# Fitting a small binder to enoyl-CoA hydratase

A lysine juts from a helix of our target, a bacterial enoyl-CoA hydratase, and acidic side chains of the starting 94-residue binder gather around it. Nearby lie arginines, a hydrophobic patch and a glycine-rich loop.

Target: MSTTTTQPDGTGTPGQDTAQELLFEVKGHVAHLTLNRPKALNSISHDLDLRLQQAWQEINDNPDIWVAVLSASGDRAFCAGADVGGGPEAHASRLALGGGLTGIGGPLLKLKKPLIAAVHGYALGGGFELAMCADIIVAADTAQFGLPETKAGIIGECGVVHRAIRQLPHRIAMAMILTGERLGAQDALQYGLVNEVTSREELEAAAAAWAEKICAASPLAVQAAKHAALERAGYPLEVALATRFEPIEAYANSADSKEGPKAFAEKRKPVWSGR

Starting binder: MNEEILEKIIKFLEMFLEKNKDDYDELEEILDALKDEDYSEEDKIEKAVELYEIADDLLKEYEDNGDDDEDDEDSEDLIIFLIVLIKEILEESN

A model of the two together, with the target as the first chain:
């Protein structure tokens, strides 16, 4: 048994500065995740993948977290990929199991809270997939989205192509897939991939403003609406309308379901508890 | 040293040099060293570190020059792949 190096926080929580590929900090009701491998262009290593999985679980499980913001350190890249050097391990990874990058947004893990991606620089391959897992994307004017794998003669994880054809106009997505050419921030805005474009310097403030807008609404109602929207997105409308969504039904018994009408009747801003 | 990752590094460096043949004697020397069966794993790790530093500098040049040429974008993508692969192989070698 070695005692020469101890885990600093004892919990395994992201956010420890000294060695961590993922920085994780909660400020108010906002979880801030920062990809922190700038010398590797914030590519997803095995350790970063596991730390992201742990962070998603904490976000889902902590009732004081109402929204998450994902950003990246350094000036060059949001995330330039994952599994670029991958081999036969594709079926063993969460990407191969259809869960998306790091498992979120698919059958392995459904993130219950809203996710905002603050994207600057390169968002390529698995990094593009990670950005598309977010509910809101704010992009710096330096942002470049792409799927360059075919230019290198490789076939990346298929989650990125499946998300691209769902989130962009068909011809735009196919051009990116078939040619590997990048999509810049302004075109991404024009085609509805991103919600807002900023200067690099204003990116984090703009993402915080989106988080603030989300937190002004009842967090349990927001989470229930996200669940209902996504759980039946691929179904006929009549099936979706007939579905009962447990988070929506549970909201009626929450304190916040009573706070909303009370605050309105009293002509004041509601004070959400997240319970 | 992960031989599968090394093979991809060699492949992408070859592709980069084919597109940029006349400009990069130092990269050709690194490529030859990485392919040389007589080089030790320690020597190949040293060459991979050298390759990373050169790739990092090259990426800065592409970013600073603002060149919109499509051929430069292809070369930039190859450099990005190299940086990611080199970091992966170096981390697995520890």
């Amino acid at each position: 048994m070695s005692t020469t190096t101890t885990q600093p926080d004892g919990t395994g929580t992201p956010g420890q500065d000294t060695a961590q590929e993922l920085l994780f900090e909660v400020k108010g009701h906002v979880a801030h995740l920062t990809l922190n491998r700038p010398k590797a262009l914030n590519s997803i290593s095995h350790d970063l993948d596991l730390r992201l999985q742990q962070a998603w679980q904490e976000i889902n499980d902590n009732p004081d977290i109402w929204v998450a913001v994902l950003s990246a350190s350094g000036d060059r890249a949001f995330c330039a990929g994952a599994d670029v050097g991958g081999g036969p391990e594709a079926h063993a990874s969460r990407l191969a199991l259809g869960g998306g990058l790091t498992g979120i947004g698919g059958p392995l893990l459904k993130l219950k809270k809203p996710l905002i991606a603050a994207v600057h620089g390169y968002a390529l391959g698995g990094g593009f997939e990670l950005a598309m897992c977010a509910d809101i994307i704010v992009a710096a004017d330096t942002a470049q989205f792409g799927l360059p794998e075919t230019k290198a003669g490789i076939i990346g994880e298929c989650g990125v192509v499946h998300r691209a054809i769902r989130q962009l106009p068909h011809r735009i997505a196919m051009a990116m897939i078939l040619t590997g050419e990048r999509l810049g921030a302004q075109d991404a805005l024009q085609y509805g991939l991103v919600n807002e474009v900023t200067s690099r310097e204003e990116l984090e403030a703009a993402a915080a403003a989106w988080a603030e807008k989300i937190c002004a609404a009842s967090p349990l109602a927001v989470q229930a609406a996200k669940h209902a929207a996504l759980e039946r997105a691929g179904y006929p409308l009549e099936v979706a309308l007939a579905t009962r969504f447990e988070p929506i039904e549970a909201y009626a018994n929450s304190a916040d379901s009573k706070e909303g009408p009370k605050a309105f009747a009293e002509k004041r801003k509601p004070v959400w508890s997240g319970r | 040293m992960n031989e599968e990752i090394l093979e991809k590094i060699i492949k992408f460096l070859e592709m980069f040099l084919e597109k940029n043949k006349d400009d990069y004697d130092e990269l050709e020397e690194i490529l030859d060293a990485l392919k040389d069966e007589d080089y030790s794993e320690e020597d190949k790790i040293e060459k991979a570190v050298e390759l990373y530093e050169i790739a990092d500098d090259l990426l800065k040049e592409y970013e600073d020059n603002g060149d919109d040429d499509e051929d430069d974008e292809d070369s930039e993508d190859l450099i990005i792949f190299l940086i990611v692969l080199i970091k992966e192989i170096l981390e697995e070698s520890n």

All structures and outcomes here are computed predictions, untested by experiment. Each candidate modifies the working design, the best one so far.

## 1. I80M and E91Q

Binder I80 rests on target L41, Y122 and L124, while binder E91 pairs with target R37 near the like-charged E21. Is this candidate a stronger or weaker binder than the start?

Weaker, by prediction. M80 keeps the same neighbours and Q91 hydrogen-bonds to R37. A more flexible side chain or the lost salt bridge could be responsible.

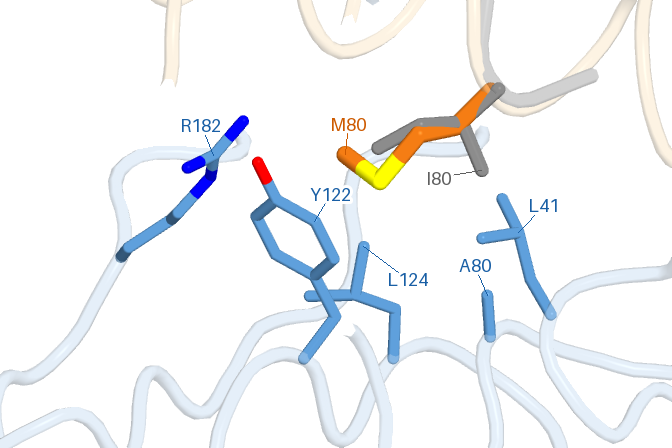
I80M beside target L41, Y122 and L124, with the old side chain gray, the new one orange and the target's residues blue. Dashes in these pictures mark polar contacts in a single prediction; a bond that most other predictions lack is treated as absent in the text.

## 2. E4M and E70R

Binder E4 grazes target G86, and binder E70 lies near target E181. Do these replacements weaken or strengthen the association?

Neither, in the model, so the start stays. M4 meets target G86 and G87, while R70 finds no lasting partner. Removing the like-charge pairing brings no evident gain.

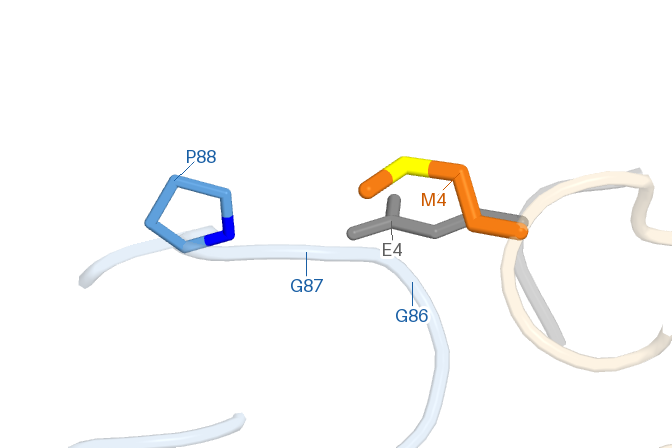
E4M beside target G86, G87 and P88.

## 3. M15N and L59R

Binder M15 touches target A152, and binder L59 nestles against target L41, R76 and Y122. Is this candidate worse at binding?

Yes, it is predicted to be far worse, and cannot be reliably placed on the target. Both replacements remove hydrophobic side chains, and the new arginine might repel R76.

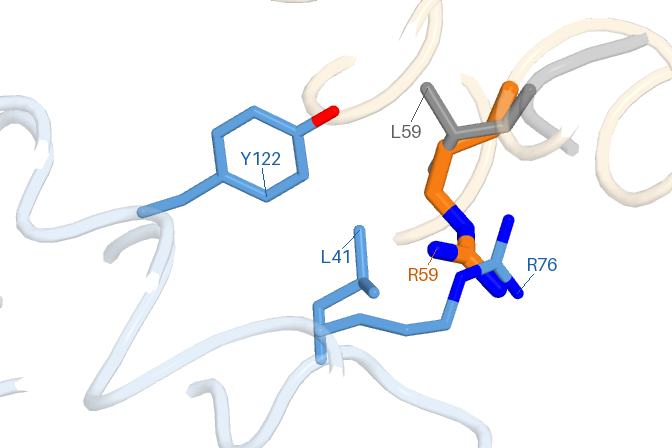
L59R laid onto the earlier design's pose, beside target L41, R76 and Y122.

## 4. K87Y and E88Q

On the binder's fourth helix, K87 leans on target K39 and A40, and E88 hydrogen-bonds to the backbone of target G85. How do these replacements change affinity?

They are predicted to raise it, and both enter the working design. Y87 keeps the same partners, while Q88 touches target D83 and hydrogen-bonds to the backbone of target V84. Each may help by removing a charge beside a like charge.

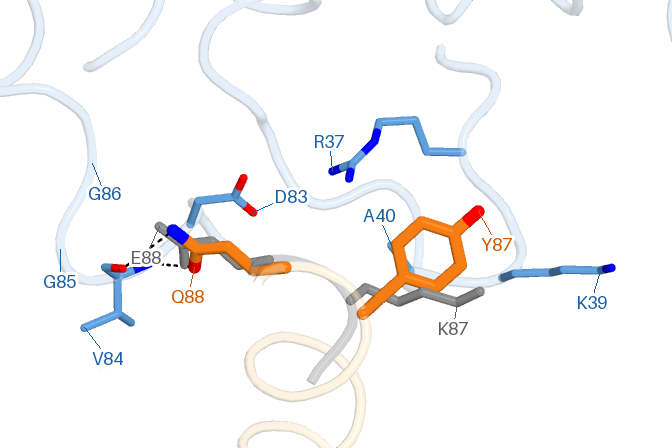
K87Y and E88Q beside target K39, A40, D83, V84 and G85.

## 5. D77N and V84D

Binder D77 touches target P148 and forms salt bridges with K151 and R182; the binder's V84 contacts target S43. What would you expect these replacements to do to binding?

The model weakens it greatly. N77 and D84 hydrogen-bond to R182 and S43 respectively, but D77's bridges vanish, as does binder Q88's backbone bond. Hydrogen bonds may be poor substitutes for charge pairing here.

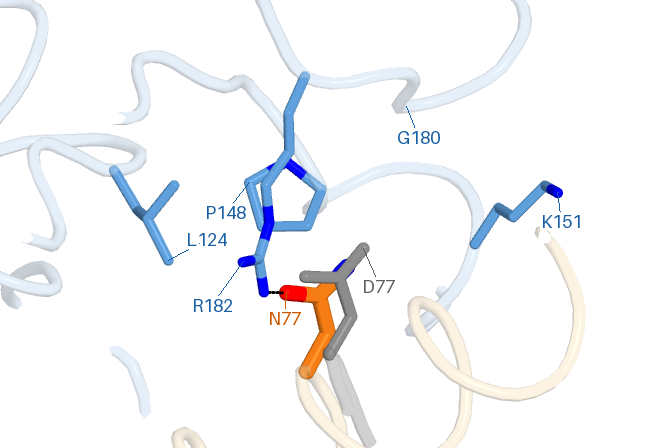
D77N beside target P148, K151 and R182.

## 6. M15E and Q88I

Binder M15 touches target A152, while binder Q88 engages target D83 and the V84 backbone. Could these replacements tighten the binder's grip?

No, predicted binding falls sharply. E15 only brushes target K151, and I88 still touches D83 but has no side-chain group for hydrogen bonding. Either loss could matter.

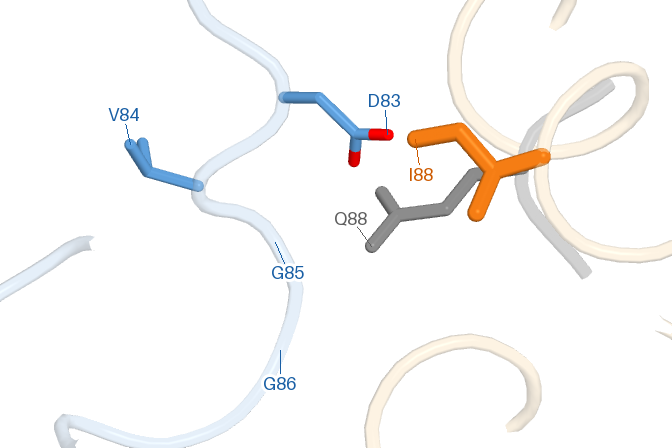
Q88I beside target D83, V84 and G85.

## 7. F81M and N94Q

Binder F81 covers target P148, E149 and A152, while the binder's terminal N94 has no lasting contact. Is this candidate stronger or weaker than the working design?

Stronger, as computed, and both replacements are kept. M81 contacts only A152, and Q94 remains free. The contacts do not explain the gain.

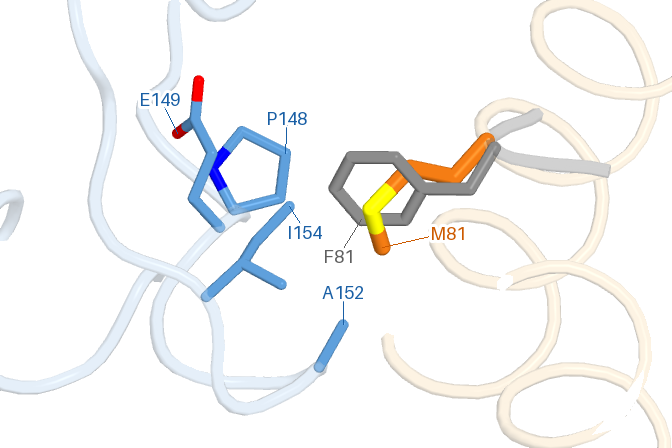
F81M beside target P148, E149, A152 and I154.

## 8. D77N and Q88H

Binder D77 bridges target K151 and R182, and binder Q88 bonds to the target's V84 backbone. Do these replacements weaken or strengthen the association?

They greatly weaken the modelled association. N77 hydrogen-bonds to R182, while H88 bonds to target D83 and touches G85. The lost salt bridges are again suspect, though D77N is never tried alone.

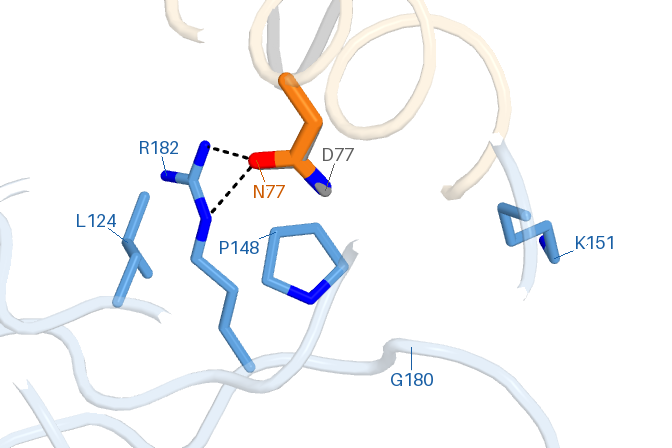
D77N among target L124, P148, K151 and R182.

## 9. D74N and Q88N

Binder D74 forms a salt bridge with target K151, while binder Q88 reaches target D83 and V84. Does this candidate bind less well than the working design?

Yes, according to the prediction. N74 trades its bridge for a hydrogen bond. N88 keeps D83 but may be too short to reach the V84 backbone, which binder K8 now bonds instead.

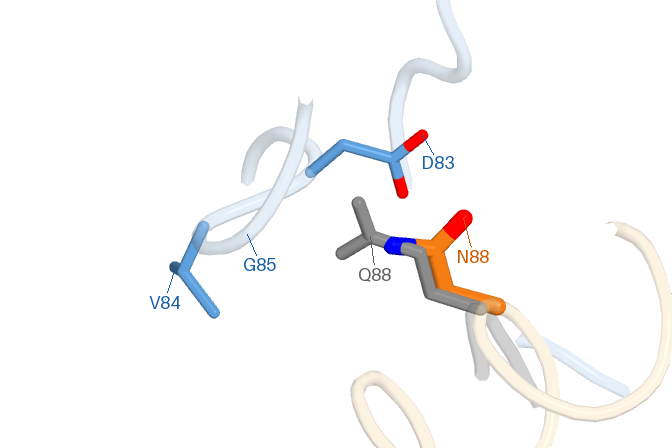
Q88N beside target D83, V84 and G85.

## 10. E63Y and E76D

Binder E63 and E76 both hydrogen-bond to target Y122, and pair with target R76 and R182 respectively. How do these replacements change affinity?

They lower the computed affinity. Y63 rests on R76 and bonds to the backbone of target D75, while the shorter D76 scarcely reaches R182. Losing the salt bridges and the bonds to Y122 is the likely cost.

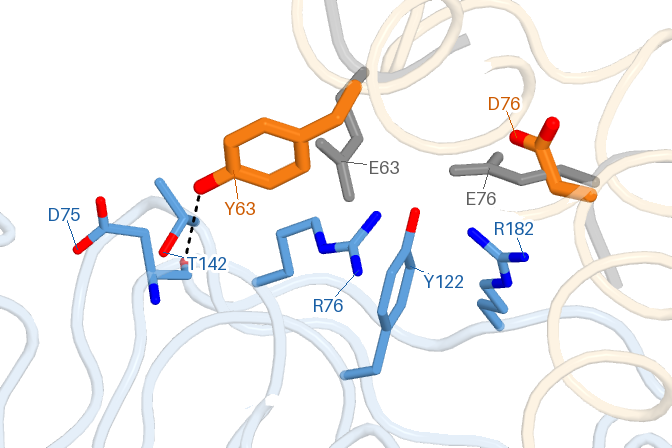
E63Y and E76D beside target D75, R76, Y122 and R182.

## 11. F12I, M15F and E70D

Binder F12 touches target A152 and I154, binder M15 also touches A152, and binder E70 lies near target E181. What, if anything, should these replacements do to binding?

Essentially nothing, the model suggests, so none is kept. I12 retains its partners, F15 skims target K151, and D70 has no lasting contact. Binder L78 settles against A152, perhaps offsetting the loss at position 15.

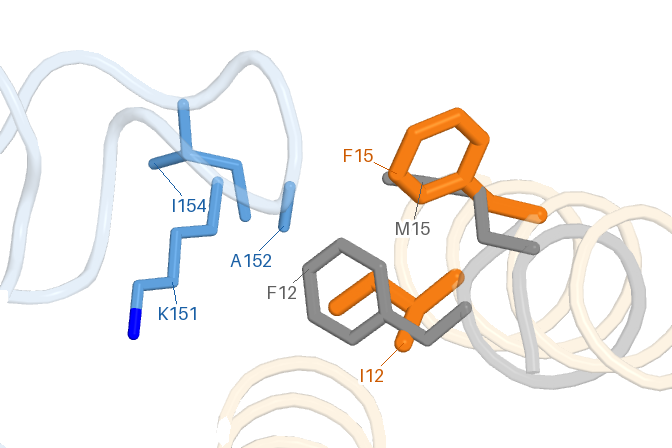
F12I and M15F beside target K151, A152 and I154.

## 12. K8A, K60V and L78P

Binder K8 rests on target V84, while binder K60 and L78 graze target R76 and A152 respectively. Could these replacements boost binding?

No, a large drop is predicted. V60 still grazes R76, but A8 and P78 lose touch with the target. Proline may distort the fourth helix, where binder E73 and D74 also lose contacts with target K151.

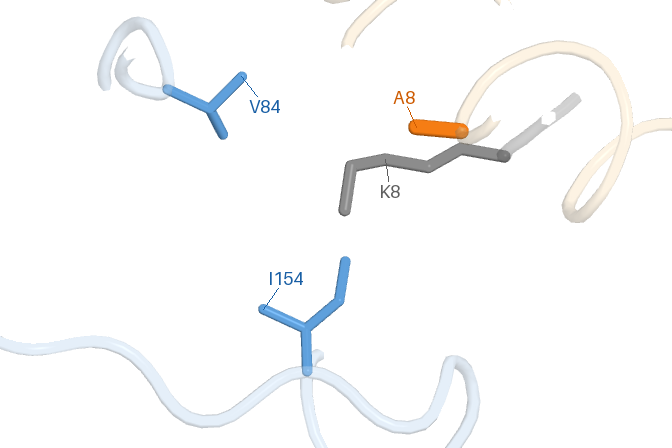
K8A beside target V84 and I154.

## 13. K8Y, F12I and L78F

On the binder's first helix, K8 meets target V84 and F12 meets target A152 and I154; binder L78 brushes A152. Is this candidate a stronger or weaker binder?

Stronger, by prediction, and it becomes the working design. Y8 spans V84 and I154, I12 keeps A152, and F78 lies against target K151 and A152. The new rings may cover this surface more fully, though no replacement can be credited alone.

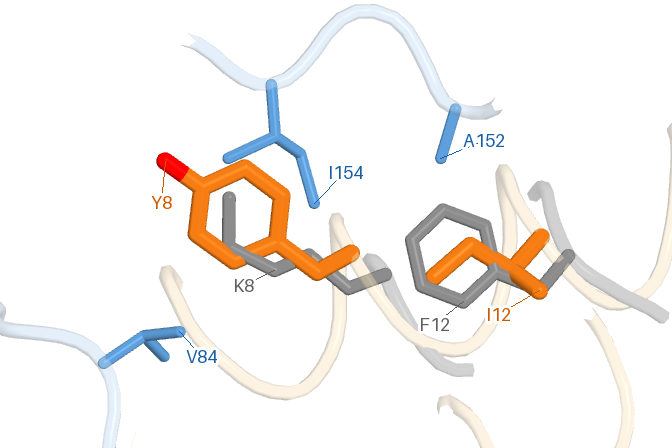
F12I and K8Y beside target V84, A152 and I154.

## 14. E4L and Q88I

Binder E4 skims target G85, while binder Q88 holds target D83 and the V84 backbone. Do these replacements weaken or strengthen the association?

They weaken it severely in the model. L4 finds no steady partner, I88 keeps only D83, and binder L85 leaves target V84. The missing backbone bond is again a plausible cause.

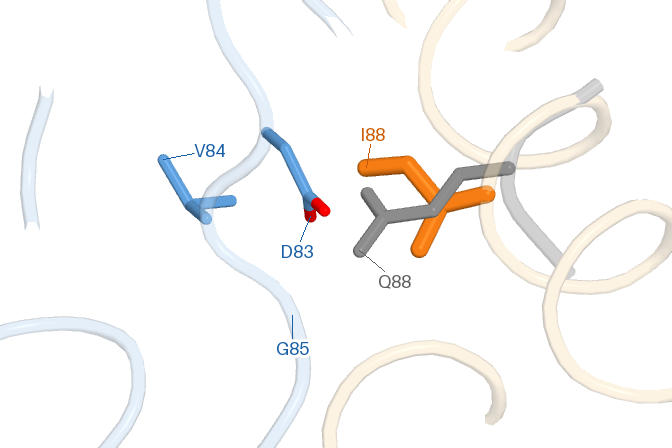
Q88I against target D83, V84 and G85.

## 15. Y8H and Q88E

Binder Y8 spans target V84 and I154, and binder Q88 touches target D83 while bonding to the V84 backbone. Is this candidate worse at binding?

Yes, it is predicted to be worse. H8 keeps only I154, and E88 touches V84 without the hydrogen bond. Glutamate lacks glutamine's donor group and may also be repelled by D83.

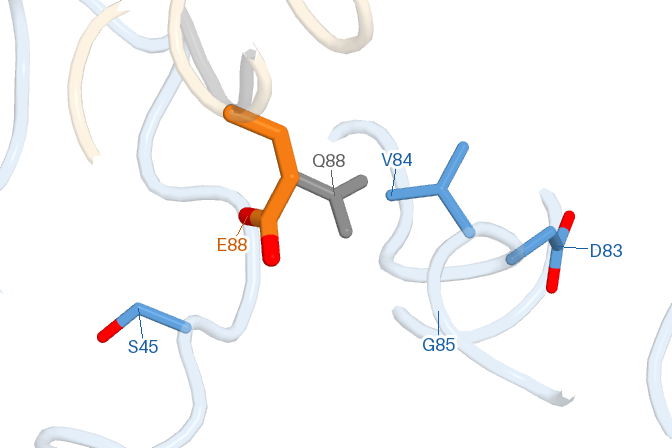
Q88E beside target D83, V84 and G85.

## What this target wants

The best design is candidate 13, carrying K8Y, F12I, L78F, F81M, K87Y, E88Q and N94Q. It is predicted to bind far better than the start, with a confidently modelled interface.

Final binder: MNEEILEYIIKILEMFLEKNKDDYDELEEILDALKDEDYSEEDKIEKAVELYEIADDLLKEYEDNGDDDEDDEDSEDFIIMLIVLIYQILEESQ

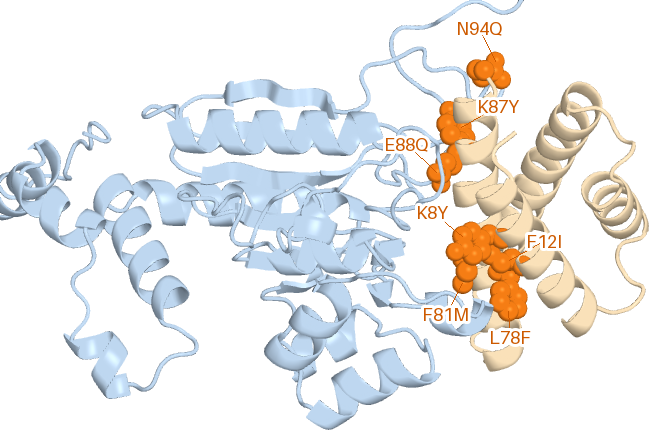
The final complex, with the target pale blue, the binder pale orange and side chains that differ from the start as orange spheres.

The predictions favor acidic residues at binder positions 63, 74, 76 and 77, facing target R76, K151 and R182. They favor leucine at binder position 59 and isoleucine at 80 over target L41 and Y122. Aromatic rings at binder positions 8, 78 and 87, and methionine at 81, accompany the gains. At binder position 88, glutamine appears to have the length and donor group to bond to the target's V84 backbone.

Because replacements always come in groups, these preferences are inferences. The predictions argue against replacing that glutamine, neutralizing or shortening the paired acids, adding charge at hydrophobic contacts, and putting proline in the fourth helix.